# A two-helix minibinder against an ArsR-type protein

The surface this binder covers is mostly helical, with a hydrophobic middle rich in leucine and charged side chains around the rim. It belongs to an HTH arsR-type domain-containing protein from Actinomycetes. The binder has 73 residues and lays two helices across that surface. Every structure and outcome here is a prediction, with no binding measurements behind it.

Target sequence: MALFRSLGDPARLAILLRLARGEAKVVDLVGCVGLAQSTVSAHLACLRDCGLVDSRPQGRASLYFLARPELLDLLASAEQLLAATGEAVDLCPIYGTPAAPAPDSTGAGR

Starting binder sequence: MPKSSKSSREKLEDFERFMSLLFEIFLIVLRPVLKAAERGPNPEIERLAREFVRKFLEVFRREFEKFMKAISD

Predicted starting complex, target first:
């Protein structure tokens, strides 16, 4: 149960919240959570092994996305709750500031 | 031969990993709620916390039922 040993590891939640807003490359996630790339990659591997995240090739990089769309409502609820408590900024600097609304299916659309 | 891509052992391991992270999310989110409660009642936080817990329990229940059905086949 190595995952439970890291109880309260907000980096994985921050990655999930970012991916709930749209797909991302590792470099985008590194910028979001402010951790070393090797640490972010380890979290992504864990999330992929657990079936929460998946990836696909995009050119020379991998594009990560939520694999379980049923989690979107849960993650949105978590985001609202964290914002109301004032703790959202501690999880991820970018999470605490609303991004400008992206047009539907821009860059991720086909 | 009905070779699915996964054995029952692999299905159990997937379920355990998924559930472990789901509970991790639950605990990480609830800790700030408990901290905020120490500052006094906040009806908006209480409403949002109840909604979050309800959604968490529904995801847990669905995944558990899916797992039980999968190992019964």
């Amino acid at each position: 149960m190595a995952l439970f040993r890291s109880l309260g590891d907000p980096a994985r939640l921050a990655i999930l919240l970012r991916l709930a807003r749209g797909e991302a490359k590792v470099v985008d996630l590194v910028g979001c959570v402010g951790l070393a790339q090797s640490t972010v990659s380890a979290h992504l591997a864990c999330l992929r092994d657990c079936g929460l995240v998946d990836s696909r090739p995009q050119g020379r990089a991998s594009l990560y996305f939520l694999a379980r769309p049923e989690l979107l409502d849960l993650l949105a609820s978590a985001e609202q709750l964290l914002a109301a408590t004032g703790e959202a900024v501690d999880l991820c600097p970018i999470y605490g500031t609303p991004a400008a609304p992206a047009p539907d299916s821009t860059g991720a659309g086909r | 031969m009905p070779k699915s891509s996964k054995s029952s052992r692999e299905k159990l391991e997937d379920f355990e990993r998924f559930m472990s992270l789901l509970f991790e999310i639950f605990l990480i989110v609830l800790r700030p709620v408990l901290k905020a409660a120490e500052r006094g009642p906040n009806p908006e936080i209480e409403r949002l916390a109840r909604e979050f817990v309800r959604k968490f329990l529904e995801v847990f229940r669905r995944e558990f039922e899916k797992f039980m059905k999968a190992i019964s086949d």

Binder helix 1 runs from the target's C50 and L52, past L13, to L81 and T85. Helix 2 returns along the target's A84, L81 and L74 toward R68 and E70. Each design is made from, and compared with, the best so far, called the working design. Substitutions always refer to the binder.

## Helix 1 and the hydrophobic middle

The first design is S20->V/I25->L/V33->H, all in helix 1. S20 has no steady contact, I25 rests on the target's L13 and L16, and V33 on its L81. Predicted affinity turns out lower, so the starting binder remains the working design. V20 only grazes the target's F4 and L7, and L25 keeps the isoleucine's partners. H33 just brushes L81 and T85, while the binder's F52 loses L81. A larger, polar histidine may disturb the packing around that leucine, though the other substitutions could contribute.

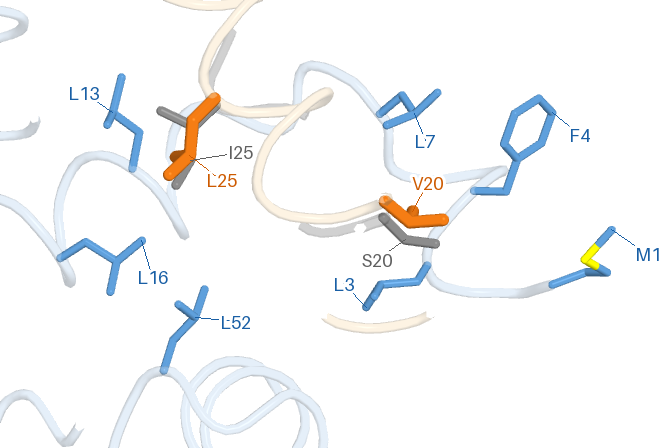
I25->L and S20->V near the target's F4, L7, L13 and L16, with old side chains gray, new ones orange and target residues blue. Dashes in these pictures mark polar contacts in a single prediction; some don't hold up in repeat predictions, and the text doesn't count them.

Next comes F18->Y/I28->Y/R39->E. F18 lies against the target's L52, R68 and L71, I28 covers the stretch from G8 to P10 along with L13, and R39 hydrogen-bonds to the backbone of T85. Modelled binding seems level with the working design, which stays. Y18 gives up R68, Y28 trades G8 and D9 for L91, and E39 makes no steady contact. The binder's V29 picks up L82, so small gains and losses may cancel.

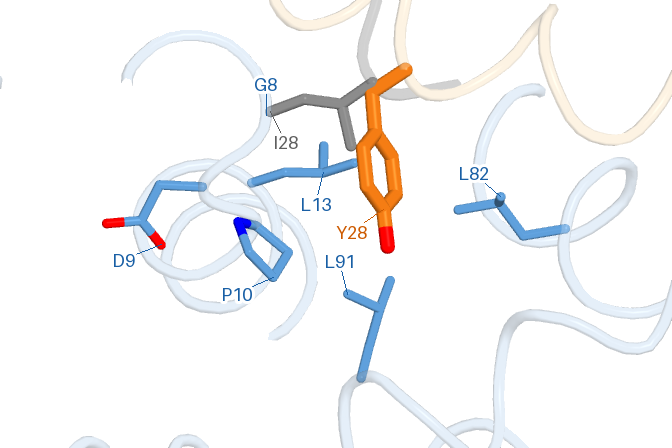
I28->Y beside the target's G8, D9, P10, L13 and L91.

F18->Y/R39->Q alters the same phenylalanine and the same backbone-bonding arginine, leaving I28 alone. Computed binding resembles that of the working design, and neither substitution is kept. Y18 now touches the target's L52 and R68 but not L71, and Q39 has no lasting partner. Tyrosine preserves the aromatic ring, which probably explains why it can stand in for phenylalanine.

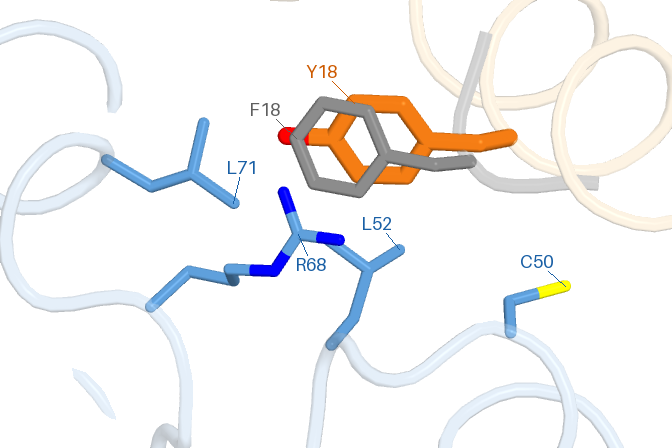
F18->Y among the target's C50, L52, R68 and L71.

In M19->F/V29->M/K55->R, the original M19 has no steady contact, V29 sits on the target's A78 and L81, and K55 in helix 2 lies along D73, L74 and S77. Adding these substitutions should make binding no different, and they are set aside. F19 stays out of the interface, M29 extends to L82, and R55 forms a salt bridge with D73 while leaving S77. An exposed salt bridge often earns little, because both charges are already well served by water.

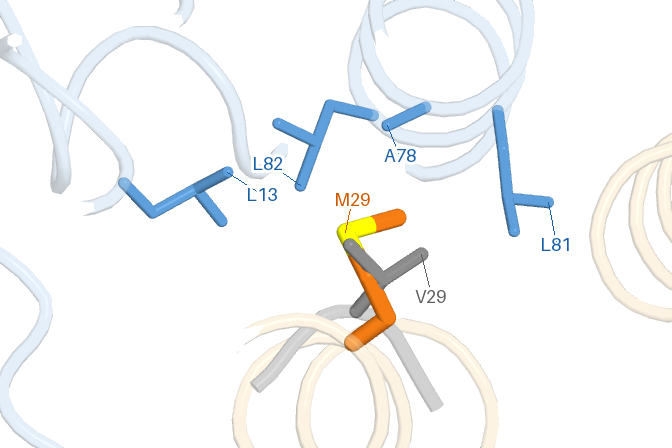
V29->M near the target's L13, A78, L81 and L82.

## The edges near T85 and L52

I45->V shortens a helix 2 residue that rests on the target's A84 and T85. Predicted affinity turns out essentially unchanged, so isoleucine stays. Valine reaches both partners, suggesting that the extra carbon of isoleucine does little here.

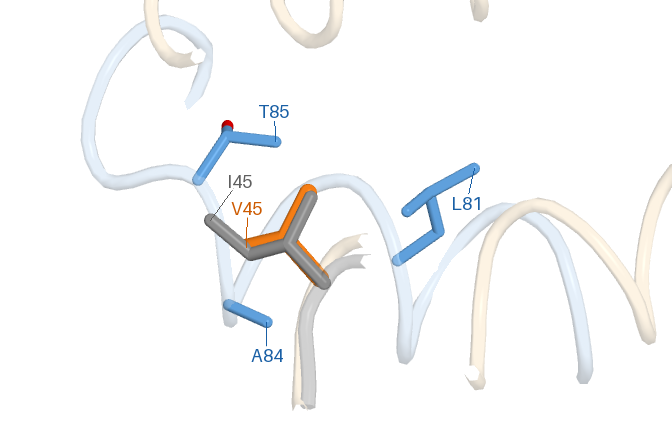
I45->V beside the target's L81, A84 and T85.

F18->Y/I45->Q/L48->V changes the ring on the target's L52, R68 and L71, the isoleucine on A84 and T85, and a leucine lying on Q80 and L81. Modelled binding seems far weaker than for the working design, and the variant is dropped. Y18 gains a hydrogen bond to R68, and V48 keeps the leucine's partners, but Q45 loses A84. Elsewhere the binder's I25 leaves L13, V29 meets it, and F56 reaches L74. Since tyrosine has been tolerated, suspicion falls on helix 2. Glutamine may suit the small nonpolar patch poorly, and valine is a weaker helix former than leucine, but the effects cannot be separated.

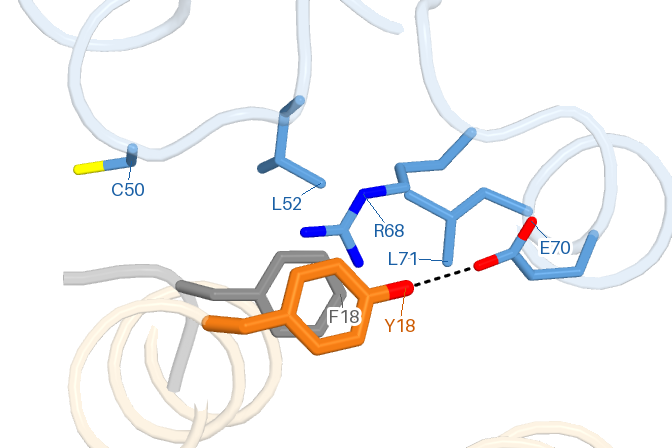
F18->Y near the target's L52, R68, E70 and L71.

R39->Q alone tests the arginine that hydrogen-bonds to the target's T85 backbone. Computed binding resembles that of the working design, which keeps R39. Glutamine makes no steady contact, so this peripheral bond appears dispensable.

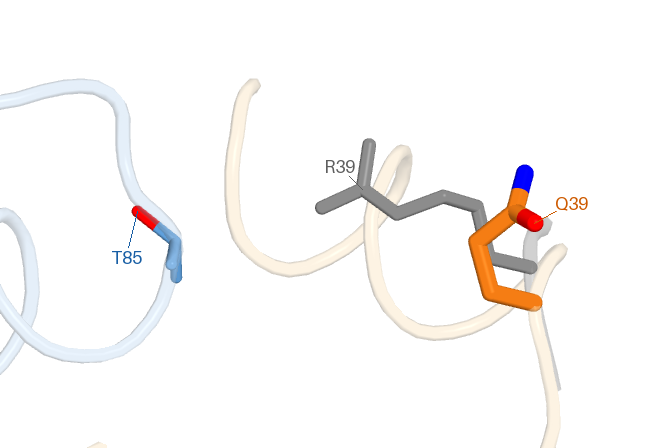
R39->Q near the target's T85.

L21->I/L48->I swaps two leucines for their isomer. L21 nestles among the target's R12, L47, C50 and L52, and L48 lies on Q80 and L81. The pair should make binding no different and is not carried forward. I21 holds L47 and L52 but loses R12 and C50, while I48 keeps the same neighbours. The retained leucine contacts may be the part of the site that position 21 most needs.

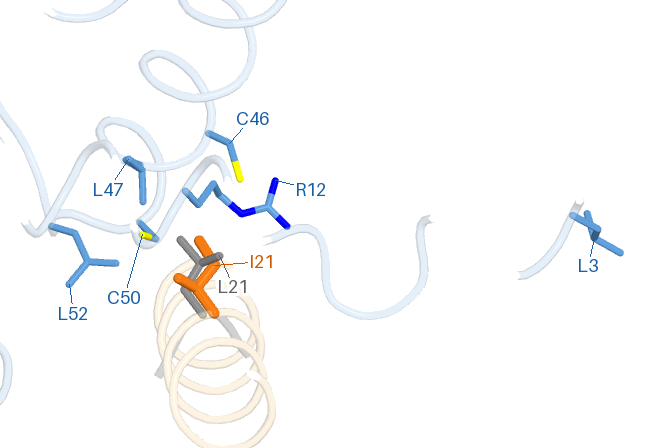
L21->I among the target's R12, L47, C50 and L52.

R17->K/F18->Y changes adjacent residues. R17 hydrogen-bonds to the target's D49 backbone and leans on C50, while F18 touches L52, R68 and L71. Predicted affinity turns out about the same, leaving the working design in place. K17 forms a salt bridge with D49 instead, Y18 touches only L52, and the binder's I25 loses L16. Either basic residue seems able to serve this acidic edge.

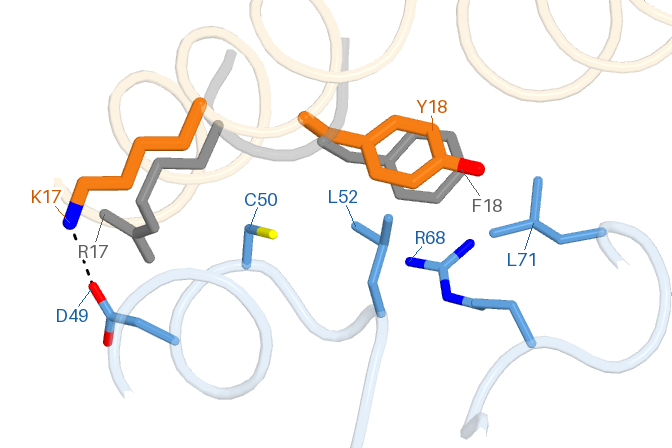
R17->K and F18->Y near the target's D49, C50, L52 and R68.

## The target helix bearing L74 and L81

P32->R/V33->A replaces a helix 1 proline that sits on the target's L82, T85 and E87, and the adjoining valine on L81. Modelled binding seems stronger, and this becomes the working design. R32 keeps L82 and hydrogen-bonds to the E87 backbone, while A33 still touches L81. Further along, the binder's F18 gains G51, L22 gains L74 and V29 gains L13. Proline lacks the backbone NH that a helix uses for hydrogen bonding, and arginine and alanine both favor helices, so helix 1 may now settle better along its length. Neither substitution can claim the gain alone.

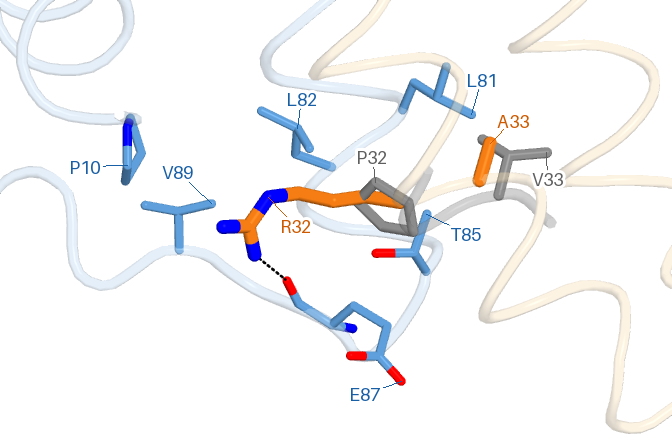
P32->R and V33->A near the target's L81, L82, T85 and E87.

F56->M changes a helix 2 ring that touches the target's L74 in the new working design. Computed binding resembles that of its parent, so F56 stays. Methionine also reaches L74, and the binder's V59 gains L71, although the recently added contacts of F18, L22 and V29 disappear. An aromatic ring seems unnecessary here, and those added contacts may not be what drove the preceding gain.

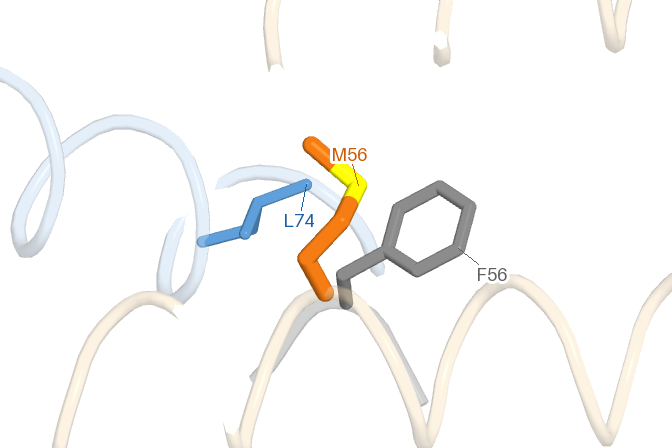
F56->M beside the target's L74.

A36->T/L48->S/A49->N puts polar groups where A36 meets the target's T85, L48 meets Q80 and L81, and A49 meets L81. Together they should make binding much weaker, and they are discarded. T36 and N49 keep their partners, but S48 loses Q80, and the same contacts of F18, L22 and V29 vanish again. Larger polar residues may fit badly in the close spaces the alanines occupied, serine may be too short to cover Q80, and all three are poorer helix formers than the residues they replace.

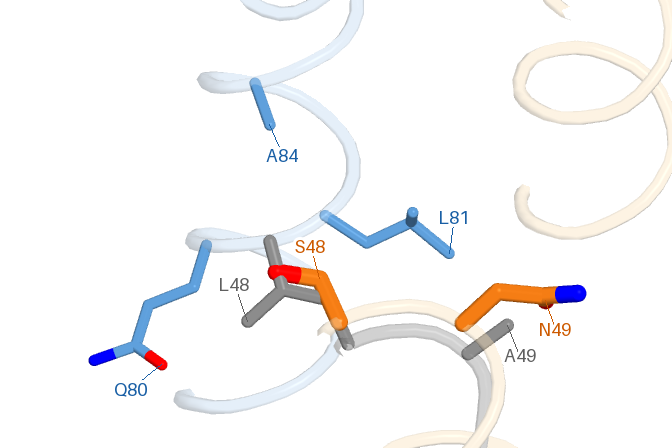
L48->S and A49->N near the target's Q80, L81 and A84.

## The charged rim and the adjoining hydrophobic patches

K66->R alters a lysine late in helix 2 that forms a salt bridge with the target's E70 and lies close to the like-charged R68. Predicted affinity turns out higher, and R66 joins the working design. The arginine now packs against R68, the binder's R62 settles against E70, and R32 loses its bond to the E87 backbone. Flat guanidinium groups can stack despite their shared charge, especially near an acid, which may explain the gain.

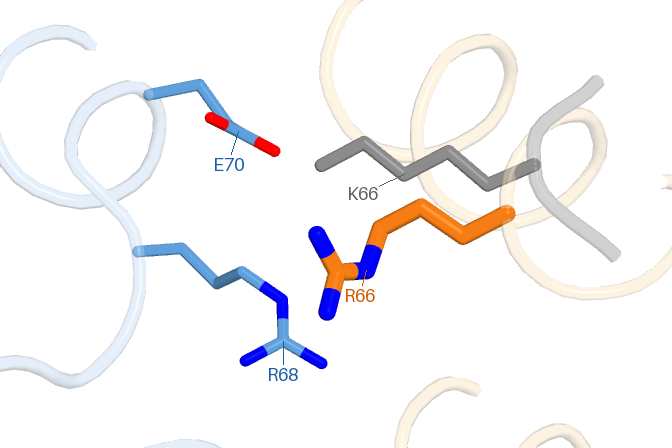
K66->R near the target's R68 and E70.

L21->M/L48->N/R62->K spans both helices. L21 touches the target's R12, L47, C50 and L52, L48 lies on Q80 and L81, and R62 forms a salt bridge with E70. Modelled binding seems stronger than for the working design, and all three substitutions are carried forward. M21 keeps the leucine's partners. N48 keeps its neighbours too and adds a hydrogen bond to the Q80 backbone, while K62 touches E70 without the salt bridge. The binder's E44 meets A84 and R39 regains its T85 bond, though R32 leaves E87. Flexible methionine or the new backbone bond could be responsible, but no design tests either alone.

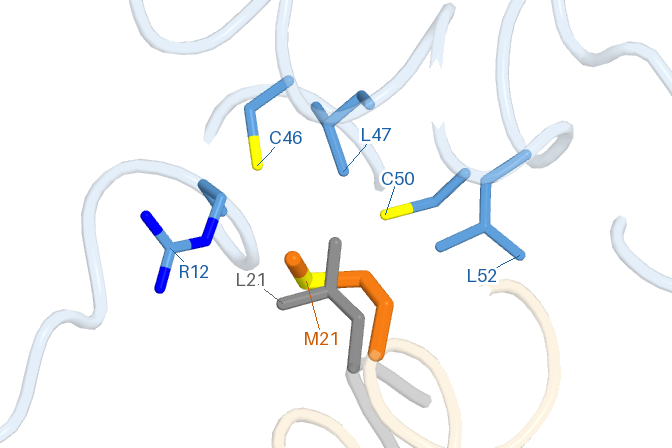
L21->M among the target's R12, L47, C50 and L52.

I25->K/F52->V/E63->V replaces an isoleucine on the target's R12, L13 and L16, a ring spanning L74, S77, A78 and L81, and a glutamate paired with R68. Computed binding trails the working design by a wide margin, and the variant is dropped. No reliable bound arrangement emerges, so new contacts cannot be described. Plausibly, lysine brings charge onto leucines beside a positive residue, valine leaves the ring's space empty, and the lost salt bridge adds to the cost.

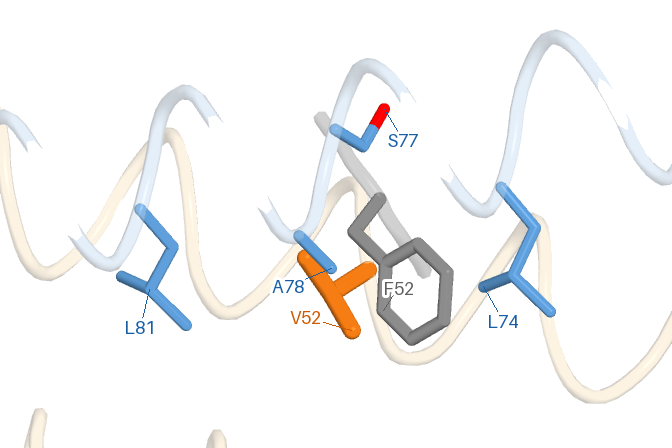
F52->V with the target's L74, S77, A78 and L81.

N48->D gives a negative charge to the residue that touches the target's Q80 and L81 and bonds to the Q80 backbone. This should make binding no different, so N48 stays. Aspartate keeps both neighbours and still hydrogen-bonds to Q80, though the binder's V29 loses L81, R39 loses its T85 bond and I28 gains G8. Position 48 seems exposed enough to accept a charge, and the asparagine's particular backbone bond appears replaceable.

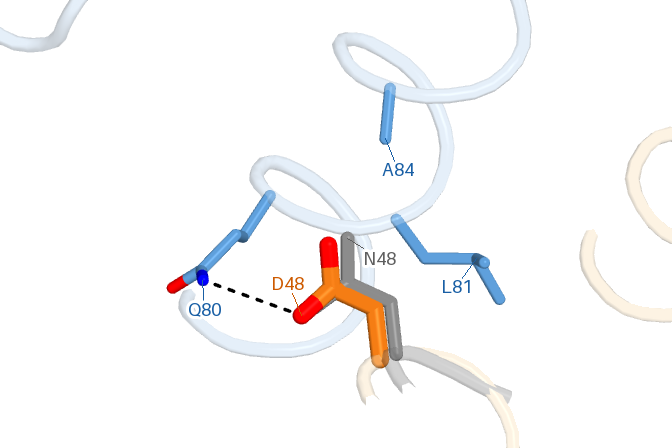
N48->D near the target's Q80, L81 and A84.

I45->V returns in the current working design, where I45 still rests on the target's A84 and T85. Predicted affinity again turns out about the same, and isoleucine stays. Valine keeps both contacts, reinforcing the idea that a compact hydrophobic side chain suffices.

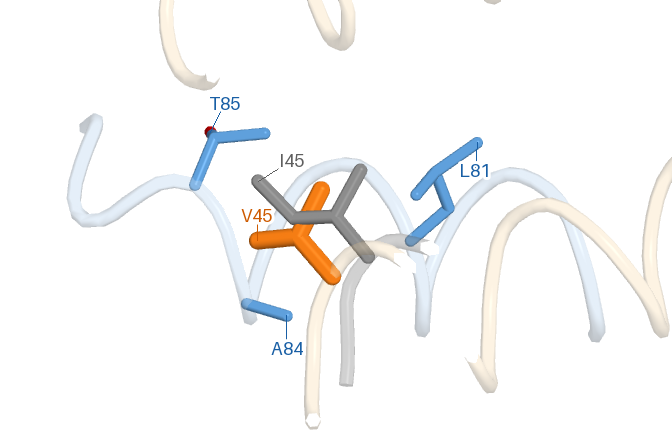
I45->V against the target's A84 and T85, with L81 nearby.

D14->S/F18->M changes an aspartate that only grazes the target's C50 and the ring lying on G51, L52 and R68. Modelled binding seems weaker than for the working design, and the pair is not kept. S14 remains marginal, while M18 gains C50 but loses R68. The binder's L22 also leaves L74, I25 leaves R12, and R32 loses a salt bridge with D90. Because tyrosine was usually tolerated even without touching R68, the missing ring is a likelier cause than that contact, although D14->S may contribute.

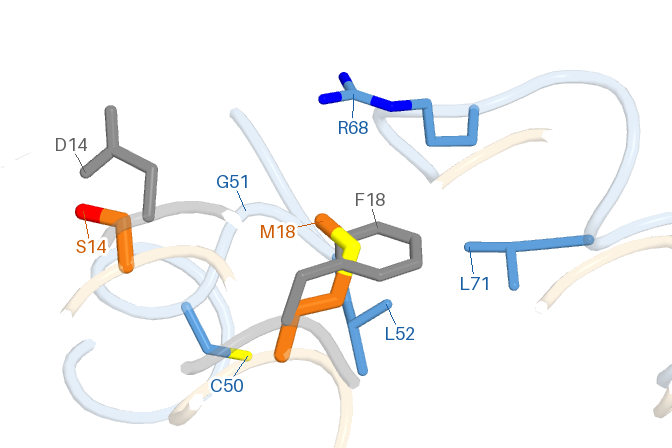
D14->S and F18->M near the target's C50, G51, L52 and R68.

## The interface as a whole

The best design carries L21->M/P32->R/V33->A/L48->N/R62->K/K66->R. It is predicted to bind far better than the starting binder, and its interface is modelled with confidence.

Final binder sequence: MPKSSKSSREKLEDFERFMSMLFEIFLIVLRRALKAAERGPNPEIERNAREFVRKFLEVFRKEFERFMKAISD

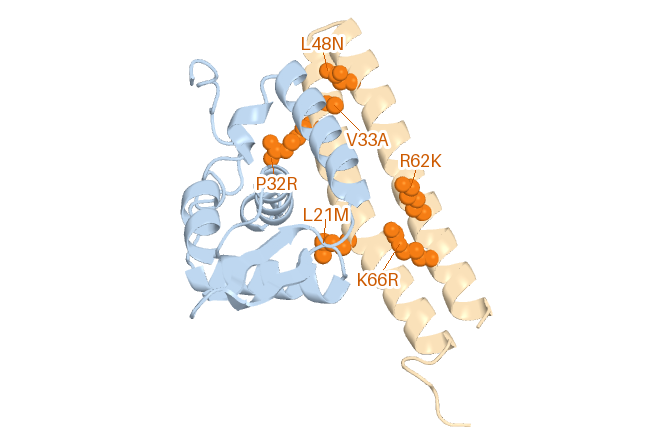
The final complex, with the target pale blue, the binder pale orange and side chains that differ from the start as orange spheres.

The predictions favor a binder that covers the target's leucines with nonpolar side chains. On helix 1, that means an aromatic ring at 18 over L52, methionine or a similar residue at 21 by L47, isoleucine at 25 on L13 and L16, and valine or methionine at 29 near L81. Arginine at 32 with alanine at 33 is preferred to proline with valine. On helix 2, the favored designs keep F52 across the target's L74 to L81, with isoleucine or valine at 45 on A84 and T85.

At the rim, the predictions favor arginine at 66 against the target's R68, and the best design retains the binder's E24 and E63 opposite R12 and R68. Position 48 accepts leucine, isoleucine, asparagine or aspartate beside Q80, while position 39 matters little.

The changes to avoid are charge at 25, loss of the ring at 18 or 52, histidine at 33, glutamine at 45, very short side chains at 48, and larger polar replacements for the alanines at 36 and 49. Each was tested only alongside other substitutions, so these are cautions drawn from combinations predicted to bind more weakly.